Client: The target is the reverse transcriptase zinc-binding domain-containing protein from Nicotiana.

Target sequence: MLGYLSGYSIFLAAHRRLLTRLRRWGYLEDTTCSLCNTEEETIDHLFFKCSFSTQVWAAVLDWQGINRQVMVWDHELEWAERHCKGRSSKAEIYRMTLADNIYYIWQERNARIFQAKQRNVATITRLLMQEIHYRGKLKQRLKGRLLELNYYPIVRIDM

Starting minibinder: MTRDEIAQESFDLLDKHADVLTDDDFDYIDDIADEQGKNNLDAMLQYLIALKEVYERKKKENQ

Predicted structure:
């Protein structure tokens, strides 16, 4: 799936519906966030308030040259819609990073809960940056922007 | 199937395929789990079964 905001909204809505059902059925009784182990898991906490997730997204914002703090869920979506809606390569890369951030945080949360595997902030951040380079190289108009983004895991930038 | 297996498979299907499902599809799946689940574990199982059936129908319609 492309890193389009509507695509990730569908993904999140579907997972939110299943999470609500699993909690109703008593499956996930411990509501403590598996990423930070200190706060209750909510959608807002998991992606943009959690100390783990905040570090990932802050690093991704800094990587893109965006000098601002991580904001709460509604404000992150509003900012993206206001500043990153257009056709520019910067806007497209930003939308891809936002979608990938949500995907990688969700995947890490599931890995910790269901597979007893965990990765640290640096690893998740590196994987996200690598995925952006990998997917972005498939589009000629993104090449200029990709050259401005530092490469810090192995990614096929020279293609 | 254990509770863990049902939950994991349900998430795996959504991770791969949520974009082919509509809100009406999810309402249908939710209704099946609510109507047919005899207890919490059975409701989880009925949810997964309904999810698989809807996905397979959507997959065939898109072929």
């Amino acid at each position: 799936m492309l890193g389009y905001l509507s695509g990730y909204s569908i993904f999140l809505a579907a997972h939110r519906r299943l999470l609500t059902r699993l909690r109703r059925w008593g499956y996930l009784e411990d509501t403590t966030c598996s990423l930070c182990n200190t706060e209750e898991e909510t959608i807002d906490h998991l992606f943009f308030k959690c100390s783990f997730s905040t570090q990932v997204w802050a690093a991704v914002l800094d990587w893109q040259g965006i000098n601002r703090q991580v904001m709460v869920w509604d404000h992150e979506l509003e900012w993206a819609e206001r500043h990153c809606k257009g056709r520019s390569s910067k806007a497209e890369i930003y939308r891809m990073t936002l979608a990938d951030n949500i995907y990688y945080i969700w995947q890490e949360r599931n890995a910790r809960i269901f597979q007893a595997k965990q990765r640290n902030v640096a690893t998740i951040t590196r994987l996200l940056m690598q995925e952006i380079h990998y997917r972005g190289k498939l589009k000629q108009r993104l090449k200029g922007r990709l050259l401005e983004l530092n490469y810090y895991p192995i990614v096929r930038i020279d293609m | 199937m254990t509770r863990d297996e049902i939950a994991q498979e349900s998430f795996d299907l959504l991770d791969k395929h949520a974009d082919v499902l509509t809100d009406d599809d999810f309402d249908y799946i939710d209704d099946i789990a609510d109507e047919q689940g005899k207890n919490n574990l059975d409701a989880m199982l009925q949810y997964l079964i309904a999810l698989k059936e809807v996905y397979e129908r959507k997959k065939k319609e898109n072929q």

Consultant: All the structures and binding outcomes here are computational estimates, and none has been measured.

Client: Binder A43, in helix 3, rests against target W25. If we introduce A43Y, should we expect the binder to improve?

Consultant: No, expect no meaningful change. Tyrosine lies against the same tryptophan and finds no new partner, so its extra bulk seems to add nothing. The starting sequence remains the working design.

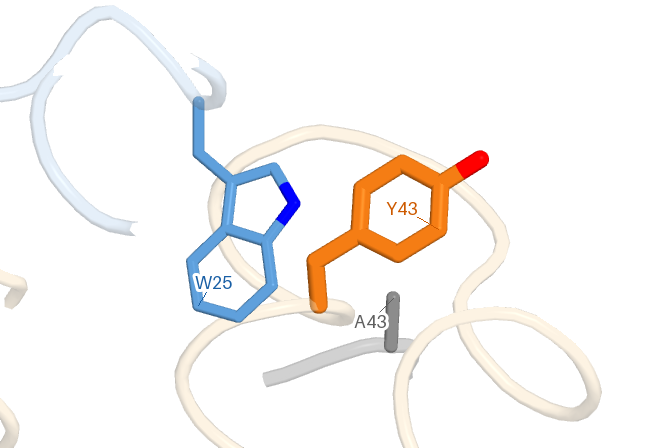
A43Y beside target W25, with the old side chain gray, the new one orange and the target residue blue. The close-ups each come from a single predicted structure, whose polar contacts are dashed; the text counts only contacts that most of the models share.

Client: Binder D30, in helix 2, forms salt bridges with target R17 and R21. If the binder carries D30E, does binding get stronger?

Consultant: No, predicted binding stays about the same, so D30 stays. Glutamate keeps those bridges, and binder D23 also pairs with target R17. The arginines apparently accept a longer side chain that is still acidic.

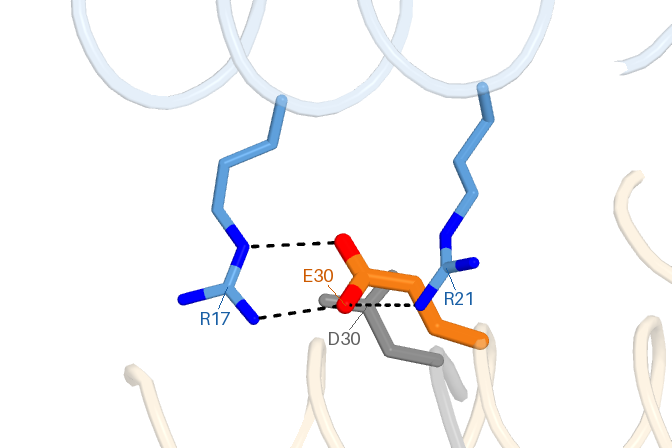
D30E with target R17 and R21.

Client: Binder Q8, in helix 1, leans on target F114. Would you keep the Q8D variant or drop it?

Consultant: Either way, predicted binding doesn't shift, and the mutation isn't carried forward. Aspartate trades the F114 contact for hydrogen bonds to target W106 and N110, perhaps an even exchange.

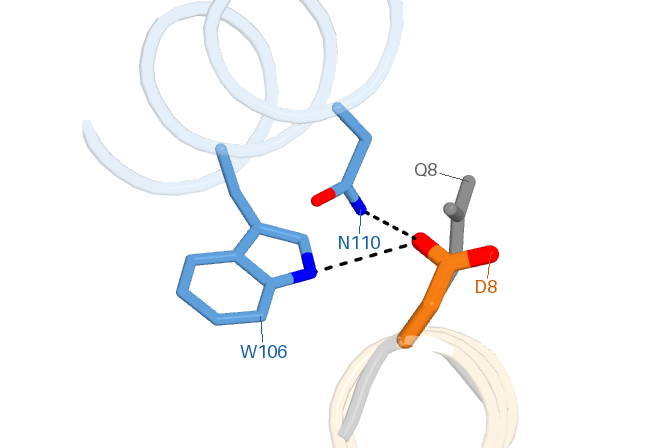
Q8D with target W106 and N110, the old binder laid onto the new pose.

Client: Back at binder D30, paired with target R17 and R21, is D30Y expected to increase affinity?

Consultant: No, a large decrease is expected. The variant has no reliable placement on the target, so its contacts can't be read. Putting a bulky, neutral ring where the arginines had a negative partner is the likely cause.

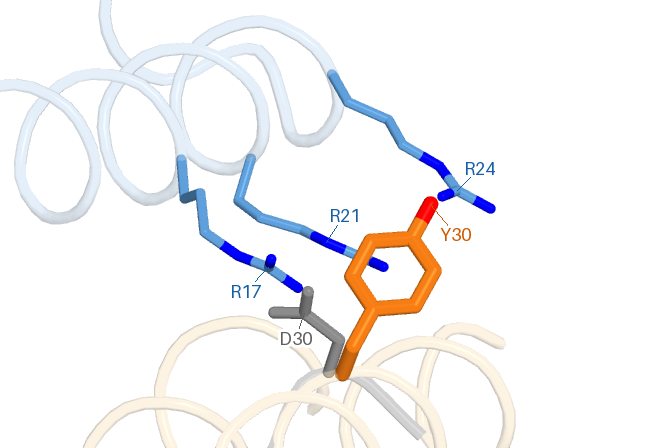
D30Y laid onto the earlier design's pose, with target R17, R21 and R24.

Client: Binder A7, in helix 1, nestles against target L22, Y27 and F114. Is A7V predicted to strengthen or weaken binding?

Consultant: Neither; predicted binding is about level, and alanine stays. Valine touches L22 and Y27 but not F114. Binder S10, F11 and M44 also lose contact with target L18, F114 and L22, respectively, which may cancel any benefit of the added nonpolar surface.

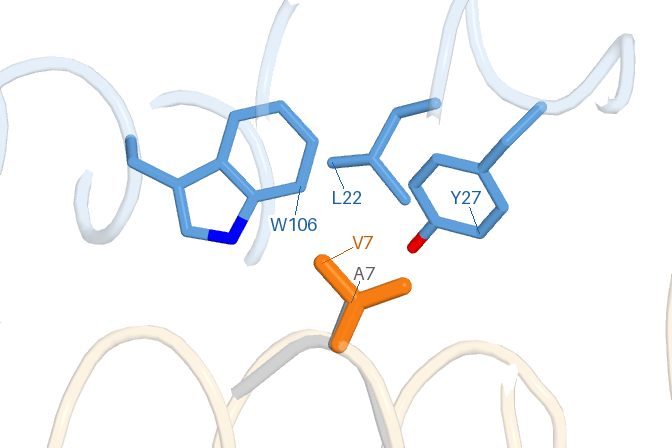
A7V with target L22, Y27 and W106, the old binder laid onto the new pose.

Client: Binder D15, in helix 1, hydrogen-bonds to target H15. If we introduce D15S, should we expect an improvement?

Consultant: Yes, improvement is expected, and this becomes the working design. Serine keeps the hydrogen bond. Binder D4 now reaches target F114, binder A18 meets target F11, and the binder's own F11 gains target I102 while leaving L22 and F114. A neutral hydroxyl may suit this partly aromatic surface better than a carboxylate, which is costly to shield from water.

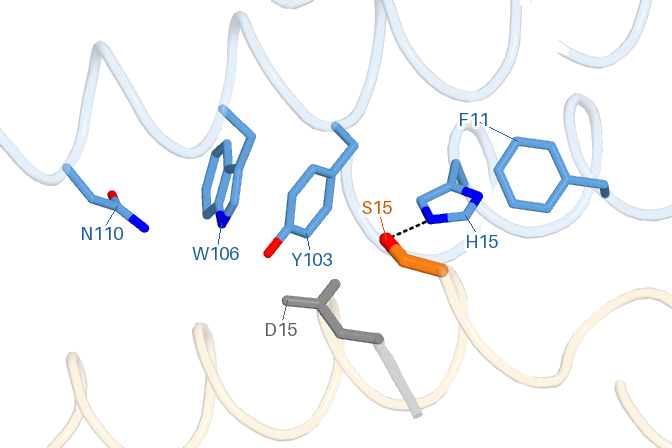
D15S with target F11, H15, Y103, W106 and N110.

Client: In this working design, binder Q8 only grazes target Q107 and N110. Would Q8K make binding stronger?

Consultant: Yes, it is predicted to get much stronger, so Q8K joins D15S in the working design. Lysine lies against target N110 and F114. Binder D4 gains a salt bridge to target R109, and binder E5 and A7 meet target F114 and W106, respectively, though binder A18 leaves target F11. Lysine's long hydrocarbon stem may help seat this end of helix 1.

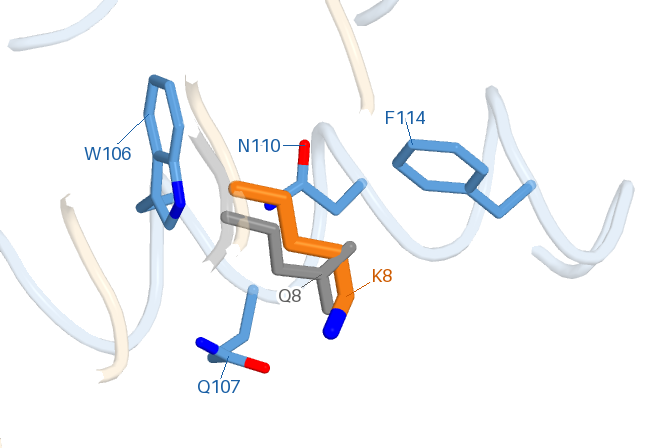
Q8K with target W106, Q107, N110 and F114.

Client: Binder D19, in helix 1, just brushes target I10. Would you keep or drop D19E?

Consultant: Drop it; predicted binding suffers badly. Glutamate is equally marginal against I10, and binder E5 loses target F114. The contacts don't explain so large a decline.

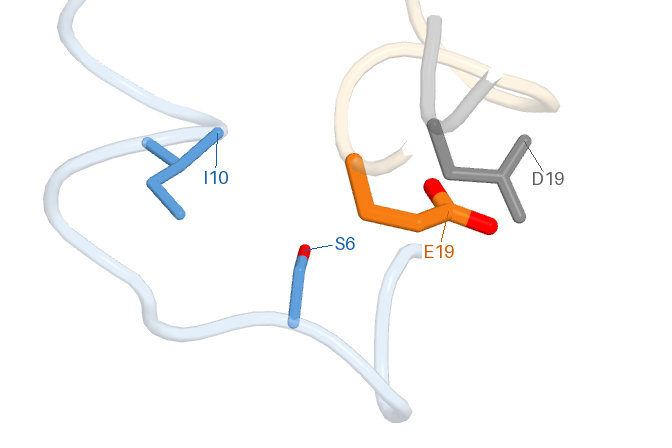
D19E with target S6 and I10.

Client: Binder N39 sits in a loop with no lasting contact to the target. Is N39S expected to increase affinity?

Consultant: No, a large decrease is expected. Serine doesn't engage the target either, so the interface offers no explanation. Asparagine might support the turn into helix 3, but that is conjecture.

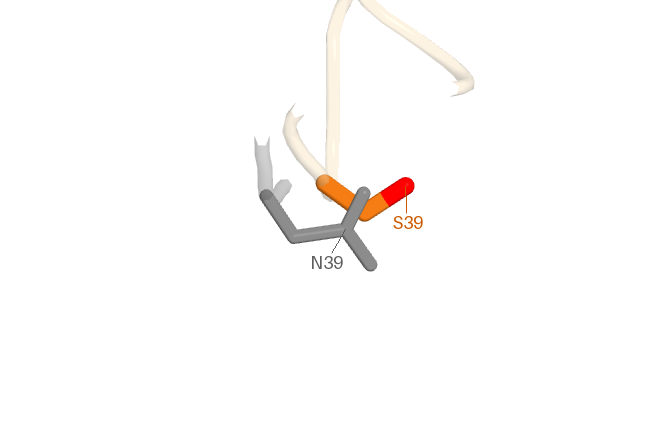
N39S, with no target residue close enough to be drawn.

Client: Binder A43 still rests on target W25. In the current working design, is A43Y predicted to strengthen or weaken binding?

Consultant: It is predicted to weaken it, so alanine stays. Tyrosine again touches W25, and the contacts don't show why it now costs something. A mutation tolerated in one sequence need not be tolerated in a close relative.

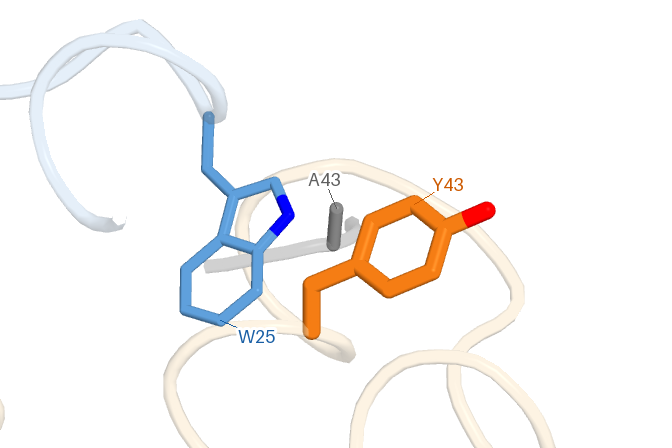
A43Y in the working design, with target W25.

Client: Binder D27, in helix 2, makes a salt bridge with target R17. Should we expect D27L to improve the binder?

Consultant: No, expect a decline. Leucine hardly reaches R17, and binder D12 loses its hydrogen bond to target Q107. Giving up the charge pair probably accounts for the cost.

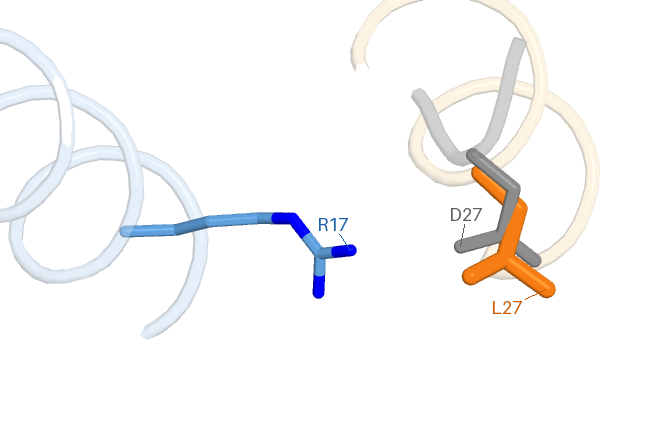
D27L with target R17.

Client: Binder S15 hydrogen-bonds to target H15, including through the backbone, and touches target Y103. With S15T, does binding get stronger?

Consultant: No, modelled binding stays about the same, and serine is retained. Threonine hydrogen-bonds to H15 and sits against target F11 and Y103. Either small hydroxyl side chain seems to serve.

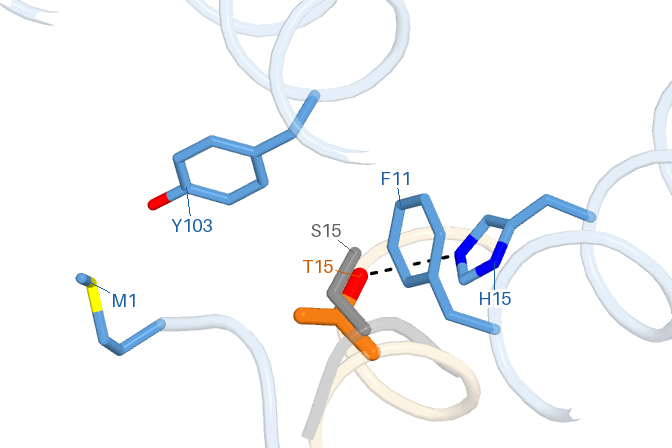
S15T with target M1, F11, H15 and Y103.

Client: Binder M44, in helix 3, fits against target L22, W25 and Y27. Would you keep the M44V variant?

Consultant: Drop it; computed binding suffers severely, and no dependable bound arrangement emerges. Short, branched valine probably can't span this hydrophobic patch as flexible methionine does.

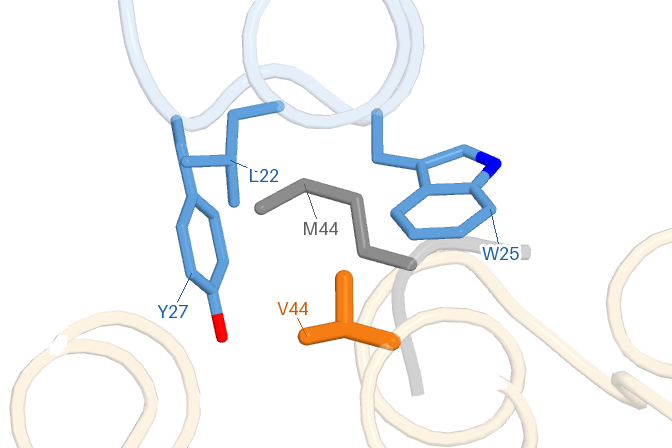
M44V with target L22, W25 and Y27.

Client: Binder D12, in helix 1, hydrogen-bonds to target Q107. Is D12R expected to raise affinity?

Consultant: No, a steep fall is expected. Arginine finds no stable partner. Binder F11 regains target L22, but binder D4 loses its bridge to target R109, and binder D4 and E5 both leave target F114. The aspartate may help hold this stretch of helix in place.

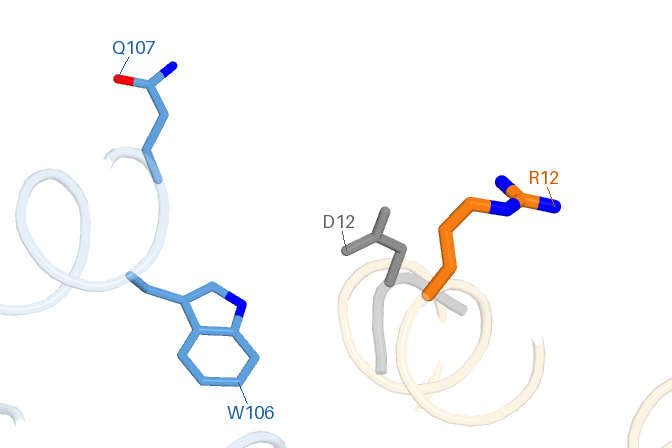
D12R with target W106 and Q107.

Client: Returning to binder A43 against target W25, is A43V predicted to strengthen or weaken binding?

Consultant: It is predicted to weaken it greatly. Valine still touches W25, but over in helix 1, binder D4, E5 and A7 lose target R109, F114 and W106, respectively. Branching close to the backbone may shift how the helices sit on the target.

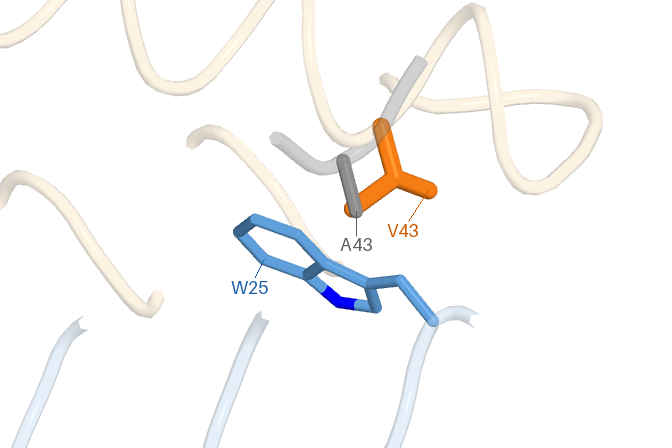
A43V with target W25.

Client: If we introduce A43I at that same contact with target W25, should we expect an improvement?

Consultant: No, expect a large decline. Isoleucine keeps W25 and loses the same helix 1 contacts as valine. Both branch at the beta carbon, which helices tend to disfavor, and that may be why they fare worse than the larger tyrosine.

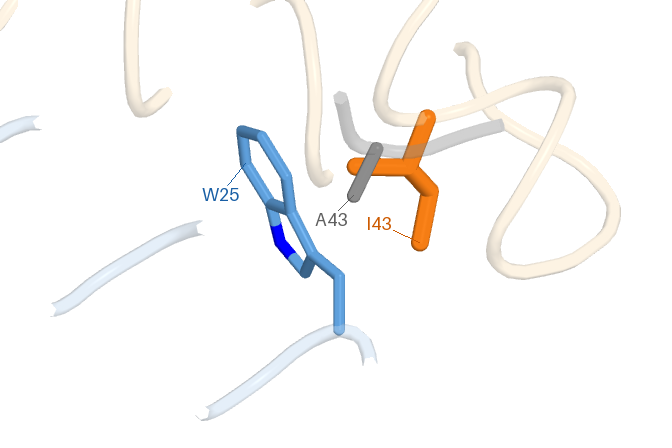
A43I with target W25.

Client: Binder A7 now sits against target L22, Y27 and W106. If the binder carries A7Y, does it bind more strongly?

Consultant: No, it is predicted to weaken sharply instead. Tyrosine contacts target L18, L19, L22 and W106 but not Y27. Binder R3 loses its hydrogen bond to the backbone of target G26, and binder D4 and E5 lose target R109 and F114, respectively. A site that tolerates valine in the starting design seems too tight for a ring.

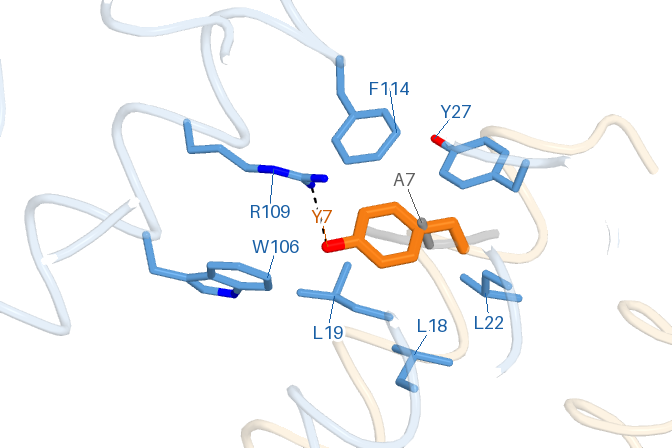
A7Y with target L18, L19, L22, Y27, W106, R109 and F114.

Client: Binder D30 bridges to target R17 and R21 and also has a backbone hydrogen bond with R21. Would you keep or drop D30M?

Consultant: Drop it; predicted binding suffers heavily. Methionine lies along the arginines without those polar bonds, and binder D4, E5 and A7 lose target R109, F114 and W106, respectively. With glutamate tolerated and tyrosine also costly, negative charge looks like the requirement.

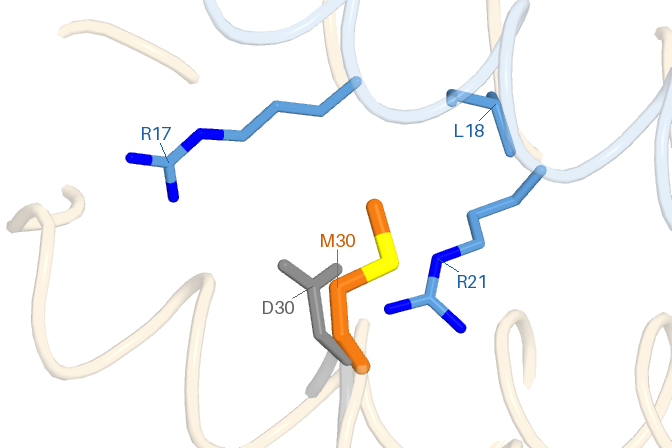
D30M with target R17, L18 and R21.

Client: Which design comes out best overall?

Consultant: The working design with D15S and Q8K. It is predicted to bind far better than the start, and its interface is modelled with confidence.

Final sequence: MTRDEIAKESFDLLSKHADVLTDDDFDYIDDIADEQGKNNLDAMLQYLIALKEVYERKKKENQ

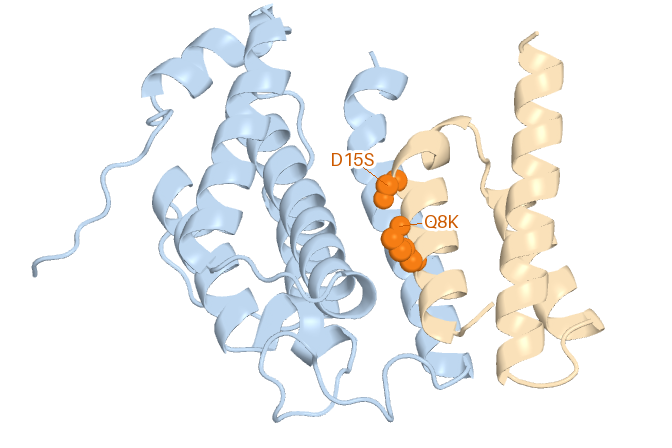
The whole final complex, with the target pale blue, the binder pale orange and the side chains changed by D15S and Q8K as orange spheres.

Client: What does this target want from a binder?

Consultant: The predictions favor a nonpolar center bordered by polar partners. Binder F11, L14 and Y47 cover the area around target L18, although no variant tests them. Against target L22, W25 and Y27, binder position 44 does far better with long, flexible methionine than with valine. Alanine is favored at binder positions 7 and 43, where larger residues are neutral at best.

On binder helix 2, the predictions favor acids facing target R17 and R21: aspartate at 27, aspartate or glutamate at 30, and the untested D34 alongside. On helix 1, they favor lysine at 8 against target N110 and F114, aspartate at 12 for target Q107, and a small hydroxyl side chain at 15 for target H15.

They argue against a bulky ring at binder position 7, beta-branched residues at 43 or 44, and removing the negative charge at 12, 27 or 30. They also favor keeping binder D19 and N39, where mild substitutions carry large predicted costs despite little or no contact with the target.